The target is a DUF4911 domain-containing protein from Desulfitibacter, or possibly one domain of it.

Target sequence: MNFDKEISILVKVATSEIDFLNKILEGYEGTALVTTENPQEGLVRLYTALSMKTMLLELLQKLPREVKVIDITE

Starting nanobody, numbered straight along the chain: QVQLVESGGGLVQAGGSLRLSCAASGFTGSIGAMGWYRQAPGKEREFVAAINSYVDITYYADSVKGRFTISRDNAKNTVYLQMNSLKPEDTAVYYCAVTESISPLRSEYYKYWGQGTQVTVSS

In silico complex, binder last:
């Protein structure tokens, strides 16, 4: 039974960087489920556990690409 | 009409302290990070300190580590720079900057800049 609350983080990246973001996050198995919500706007939603929020945000800030956090739904 | 309003600058003797504030308003998107840069006469603008909006990670230029402390109040979209043990070399115009990016160390990501506040440290 998983008691950790699911959250989502909506991010915006350049549309050319969506595949890069998906591939990077796939390399960190179990950290997040990645869904491209609006590819024309560069909007990608990351689903993760609340306990993983800080680690995921730290990963995003270290990427060699500009990532904007649009919304965090807890 | 994003606005950044710096305050807290002034004249102070070496060894003294100042606290700078920067209030951000008019943002329709999220603030990813806030930071301080400074520019002395005849020099290029240089990084001083930055803070991420989403995690409590702070960054400092080596020249200010241990003397300056950056902090934020997310409810007010305000960032502060506490400057202790001031030196004449700290004399500069201090600029507040805001980026929508989560990455606080890339100056090219900072799209919004204040007008600056003068800090003068006399010997």

Every structure and binding effect described here is a computed prediction rather than a measurement.

Q: How does the first trial, Y59F/S101F, look for binding?

A: Poor: predicted binding falls far below the starting design, which remains the reference. In the reference, the binder's Tyr59 in CDR2 hydrogen-bonds to target Gln61, and its Ser101 in CDR3 rests against target Glu66. The variant has no reliable placement on the target. Losing the tyrosine hydroxyl could hurt, as could putting a bulky ring beside an acid.

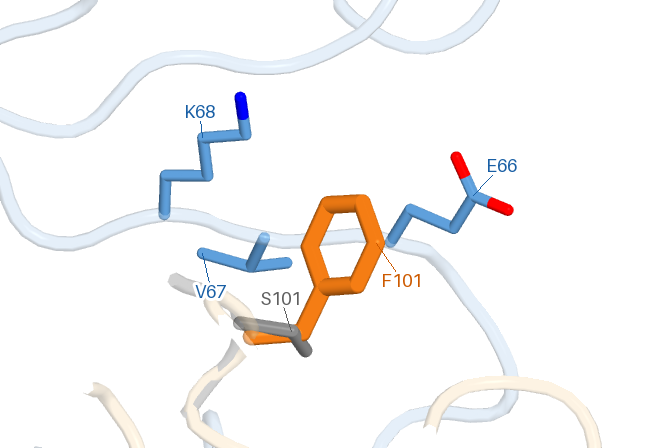
S101F near target Glu66, Val67 and Lys68, with the old side chain gray, the new one orange and target residues blue. Throughout, dashed lines are the polar contacts of just the one model drawn; the text follows the consensus of the predictions, so the two can differ.

Q: I'm worried Y54F/V55L might wreck binding. Should I be?

A: No, it is predicted to enhance it. In CDR2, Phe54 lies against target Val69 and Ile72 just as tyrosine did, and these greasy side chains offer a hydroxyl nothing. Leu55 keeps valine's contacts with target Thr54 and Leu57 and also reaches Glu58. Either replacement could be responsible, and both enter the reference.

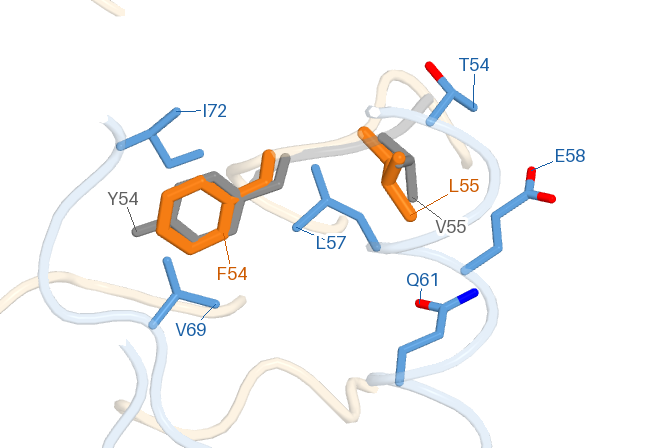
Y54F and V55L with target Thr54, Leu57, Glu58, Val69 and Ile72.

Q: Does the Y59E variant hold on to the target more tightly?

A: Seemingly not; its modelled grip loosens. The binder's Tyr59 hydrogen-bonds to target Gln61, whereas glutamate finds no lasting partner. The shorter side chain probably cannot span the gap, so tyrosine stays.

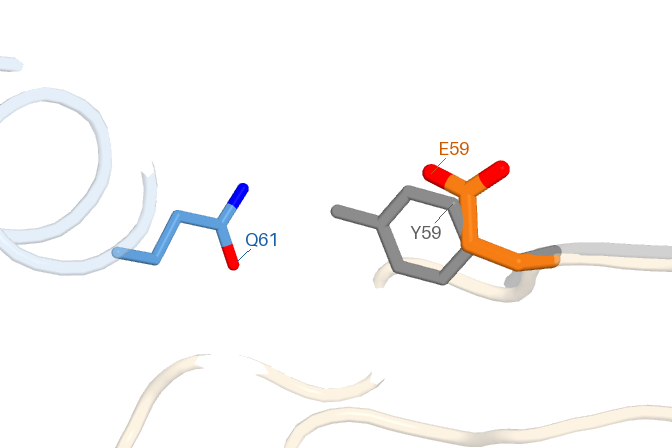
Y59E beside target Gln61.

Q: Does I57R/Y109Q gain or lose affinity compared with the reference?

A: It loses a great deal of predicted affinity and is dropped. The binder's Ile57 in CDR2 has been modelled against target Glu58, while its Tyr109 in CDR3 covers target Glu66 and hydrogen-bonds to that residue's backbone. Arginine near an acid sounds attractive, but the variant's position is too uncertain to show a salt bridge or to assign blame.

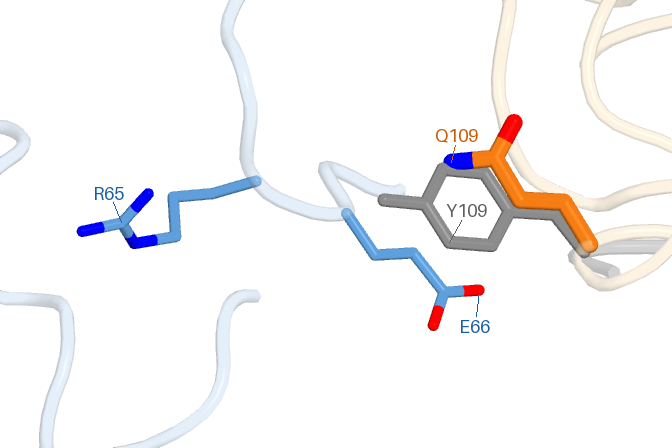
Y109Q near target Arg65 and Glu66, with the variant laid onto the earlier design's pose.

Q: True or false: S30L makes the nanobody a weaker binder.

A: False, it is predicted to become stronger. Ser30 in CDR1 hydrogen-bonds to the backbone of target Val69 in the starting design, but in the reference it only grazes Val69 and Ile70. Leucine settles against both, probably burying more of this hydrophobic strand. It joins the reference.

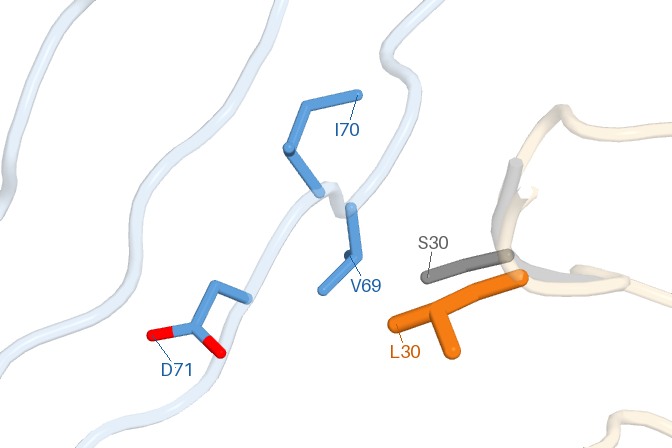
S30L with target Val69, Ile70 and Asp71.

Q: How does E100D/Y109L look for binding?

A: Poor; computed binding deteriorates, and neither replacement is kept. In CDR3, Asp100 preserves glutamate's salt bridge to target Lys68 but sits close to the like charge of target Glu66. Leu109 still touches Glu66, yet loses tyrosine's hydrogen bond to its backbone and the contact with target Arg65. Elsewhere, binder Ser101 leaves Glu66 and binder Ile57 picks up target Glu58. Repulsion and thinner packing may both contribute.

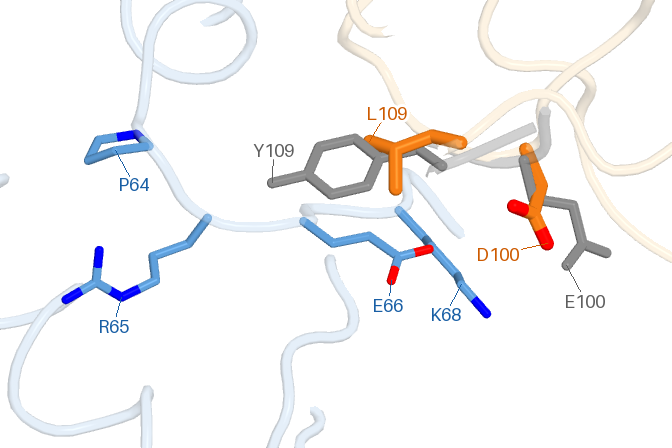
E100D and Y109L with target Pro64, Arg65, Glu66 and Lys68.

Q: Should I worry that S103N might wreck binding?

A: No, it seems to leave predicted binding alone. Ser103 in CDR3 hydrogen-bonds to the backbone of target Gln61, while asparagine only brushes target Gln61 and Leu63. Binder Ser101 also loses a hydrogen bond to the backbone of target Val67. The contacts don't explain why these losses cost so little. The reference stands.

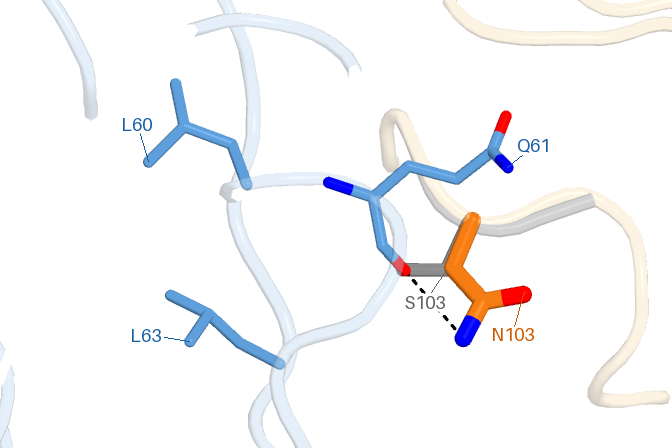
S103N with target Leu60, Gln61 and Leu63.

Q: Does the L30S/Y109F variant hold on more tightly?

A: Seemingly not; its modelled grip stays similar, and the reference is unchanged. The binder's Ser30 gives up most of leucine's contact with target Val69 and Ile70. Its Phe109 still covers target Arg65 and Glu66, minus the hydrogen bond. New contacts may compensate: binder Ser103 meets target Gln61, binder Arg106 meets target Pro64, and binder Lys111 forms a salt bridge with Glu66.

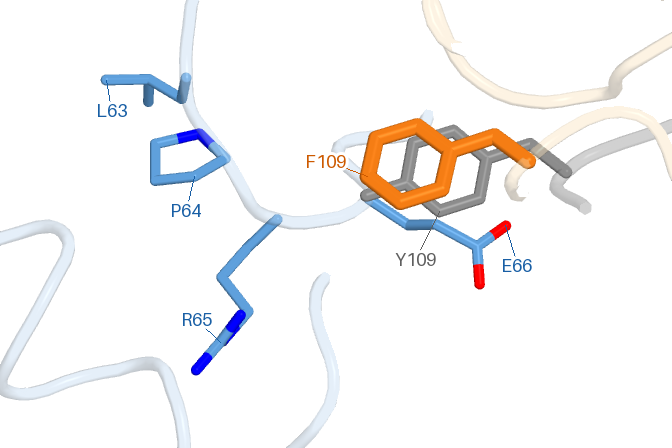
Y109F with target Leu63, Pro64, Arg65 and Glu66.

Q: Does T99K gain or lose affinity against the reference?

A: It loses predicted affinity by a wide margin. Neither threonine nor lysine at this CDR3 position touches the target consistently, so contacts offer no explanation. A long, charged side chain might disturb the loop's shape. Threonine stays.

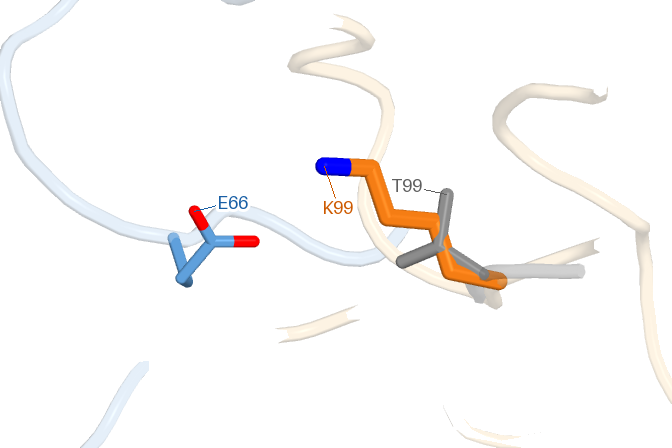
T99K shown with target Glu66.

Q: True or false: A33G/S103N makes the nanobody a weaker binder.

A: False, predicted binding strengthens, and both replacements enter the reference. The binder's Asn103 now keeps serine's hydrogen bond to the backbone of target Gln61 and also nestles against that residue, although binder Ser101 again loses its bond to target Val67. Position 33 in CDR1 has no stable target contact before or after. Since S103N alone changes little, glycine seems to matter, by itself or with asparagine, perhaps by giving the loops room to settle.

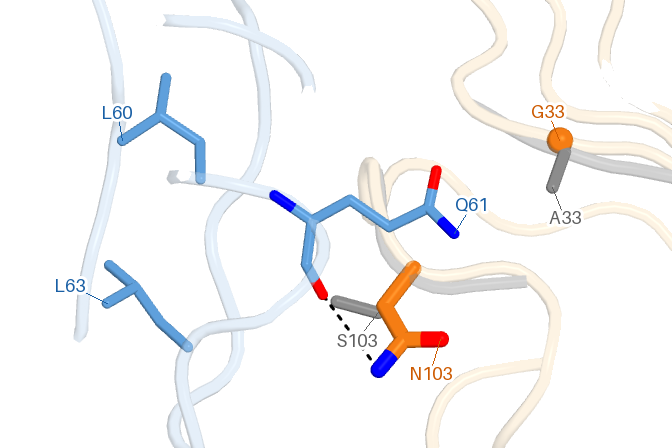
A33G and S103N with target Leu60, Gln61 and Leu63.

Q: How does F54Y/Y109F look for binding?

A: Very poor; predicted binding drops sharply, and the pair is discarded. The binder's Tyr54 touches target Val69 and Ile72 as phenylalanine does, but brings a hydroxyl back to a nonpolar patch. Its Phe109 lies against target Arg65 and Glu66 without bonding to the Glu66 backbone. Both residues appear in earlier designs without such a collapse, and these modest contact changes don't account for its size.

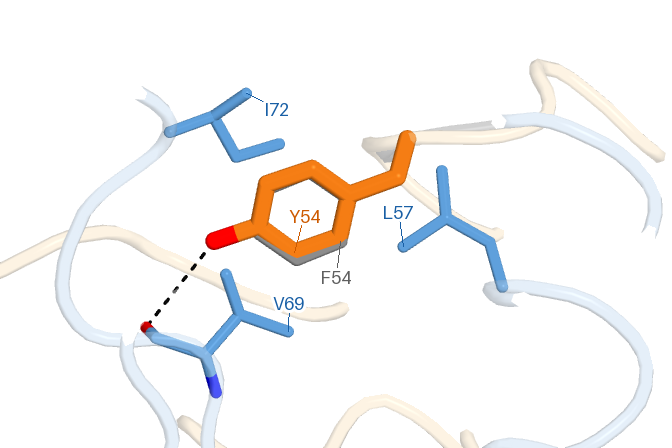
F54Y with target Leu57, Val69 and Ile72.

Q: I'm worried L30M/N52L might wreck binding. Should I be?

A: Yes, binding is predicted to worsen greatly, so the reference holds. The binder's Met30 shifts from target Val69 and Ile70 to Ile70 and Asp71. In CDR2, Asn52 hydrogen-bonds to target Gln61, which leucine's side chain cannot do and hardly reaches. Binder Leu55 also loses target Glu58. Binder Ile102 gains a backbone hydrogen bond to Gln61, apparently too little to make up for the rest.

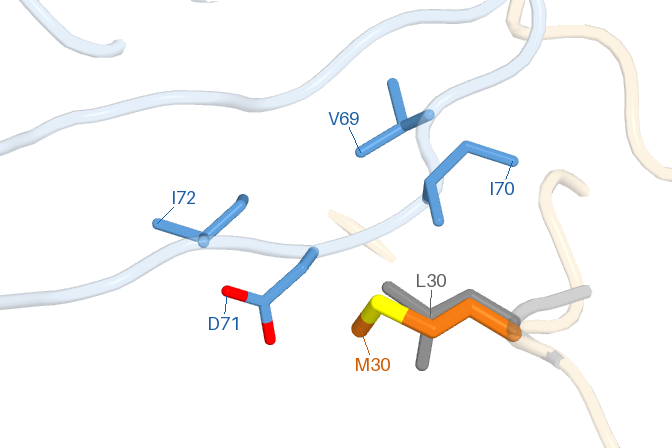
L30M with target Val69, Ile70, Asp71 and Ile72.

Q: Does the L55H/L105H variant hold on more tightly?

A: Seemingly not; its computed grip is far looser, with no trustworthy pose, and both leucines stay. The binder's Leu55 lies along target Thr54, Leu57 and Glu58, a helix surface that a polar ring may suit poorly. Leu105 in CDR3 has no regular target contact, but replacing it could still unsettle the loop.

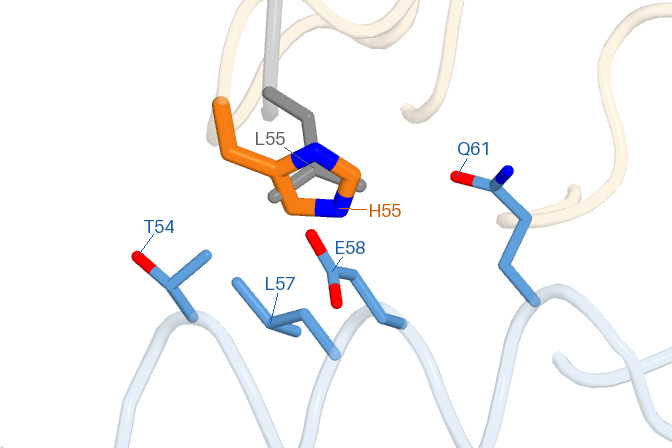
L55H with target Thr54, Leu57, Glu58 and Gln61.

Q: Does L55G/N103D gain or lose affinity against the reference?

A: It loses heavily in predicted affinity and is set aside. Glycine removes the binder side chain that covers target Thr54, Leu57 and Glu58. Aspartate lacks the amide donor with which binder Asn103 can bond to the backbone of target Gln61. Both are plausible causes, though the variant cannot be placed with confidence.

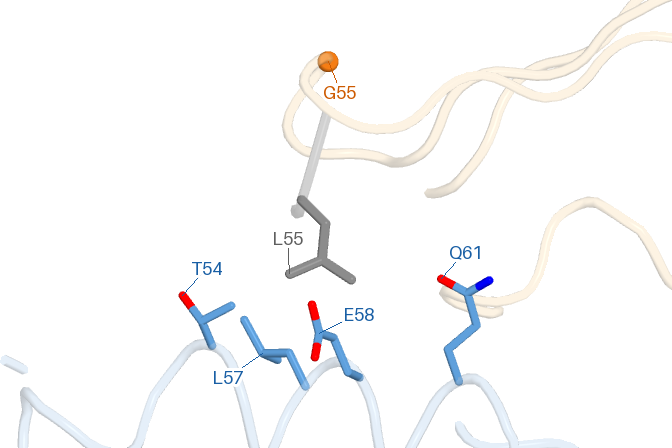
L55G near target Thr54, Leu57, Glu58 and Gln61, with the variant laid onto the earlier design's pose.

Q: True or false: L30S/E100D makes the nanobody a weaker binder.

A: True, it is predicted to become weaker, and the reference stays. The binder's Ser30 again only skims target Val69 and Ile70. Its Asp100 keeps the salt bridge to target Lys68 but again approaches the negative Glu66. Both aspartate variants fare worse, which suggests glutamate places the charge better, though neither isolates it.

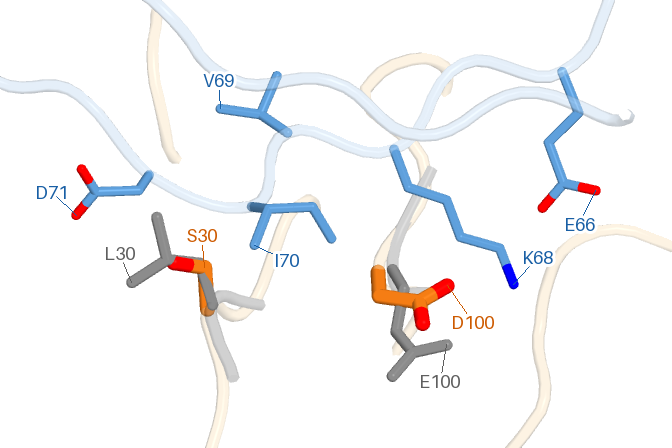
L30S and E100D with target Glu66, Lys68, Val69 and Ile70.

Q: How does L30I/P104A look for binding?

A: Very poor; modelled binding deteriorates steeply, and neither replacement is kept. The binder's Ile30, branching nearer the backbone than leucine, retains target Ile70 but misses Val69. In CDR3, Pro104 leans on target Gln61, while alanine loses that contact and may also leave the loop floppier.

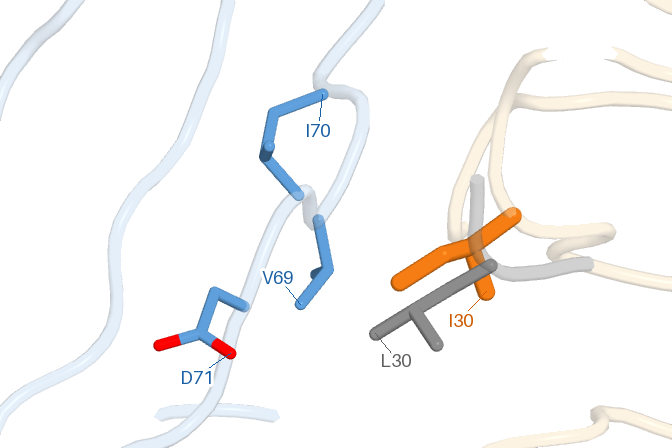
L30I with target Val69, Ile70 and Asp71.

The best design overall comes from the tenth trial and carries S30L/A33G/Y54F/V55L/S103N. It is predicted to bind far better than the start, with a confidently modelled interface.

Final sequence: QVQLVESGGGLVQAGGSLRLSCAASGFTGLIGGMGWYRQAPGKEREFVAAINSFLDITYYADSVKGRFTISRDNAKNTVYLQMNSLKPEDTAVYYCAVTESINPLRSEYYKYWGQGTQVTVSS

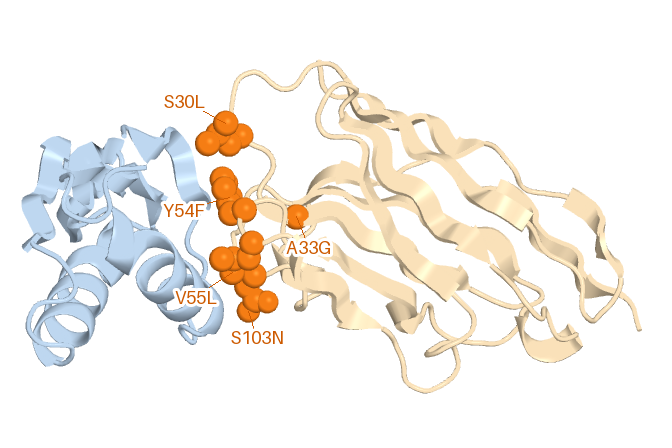
The final complex, with the target pale blue, the binder pale orange and side chains that differ from the start as orange spheres.

The predictions favor hydrophobic cover for the target's helix and strand. That means binder Leu30 on target Val69 and Ile70, binder Phe54 on target Val69 and Ile72, and binder Leu55 on target Thr54, Leu57 and Glu58. Binder Ile102, never replaced, bridges the two, touching target Leu57, Leu60, Gln61, Val67 and Val69 and pairing backbones with Val67.

Around that core, the models favor well-placed polar partners. Target Gln61 makes hydrogen bonds with binder Asn52, Tyr59 and Asn103 and contacts Pro104. Target Lys68 pairs with binder Glu100, while target Glu66 meets the binder's small Ser101 and aromatic Tyr109. Away from the contacts, the binder does best with Thr99 and with Gly33 accompanying Asn103.

The clearest things to avoid in the binder are glutamate at 59 and lysine at 99. On evidence from paired replacements only, the predictions also discourage aspartate at 100, a bulky ring at 101, histidine or glycine at 55, and stripping target Gln61 of its partners.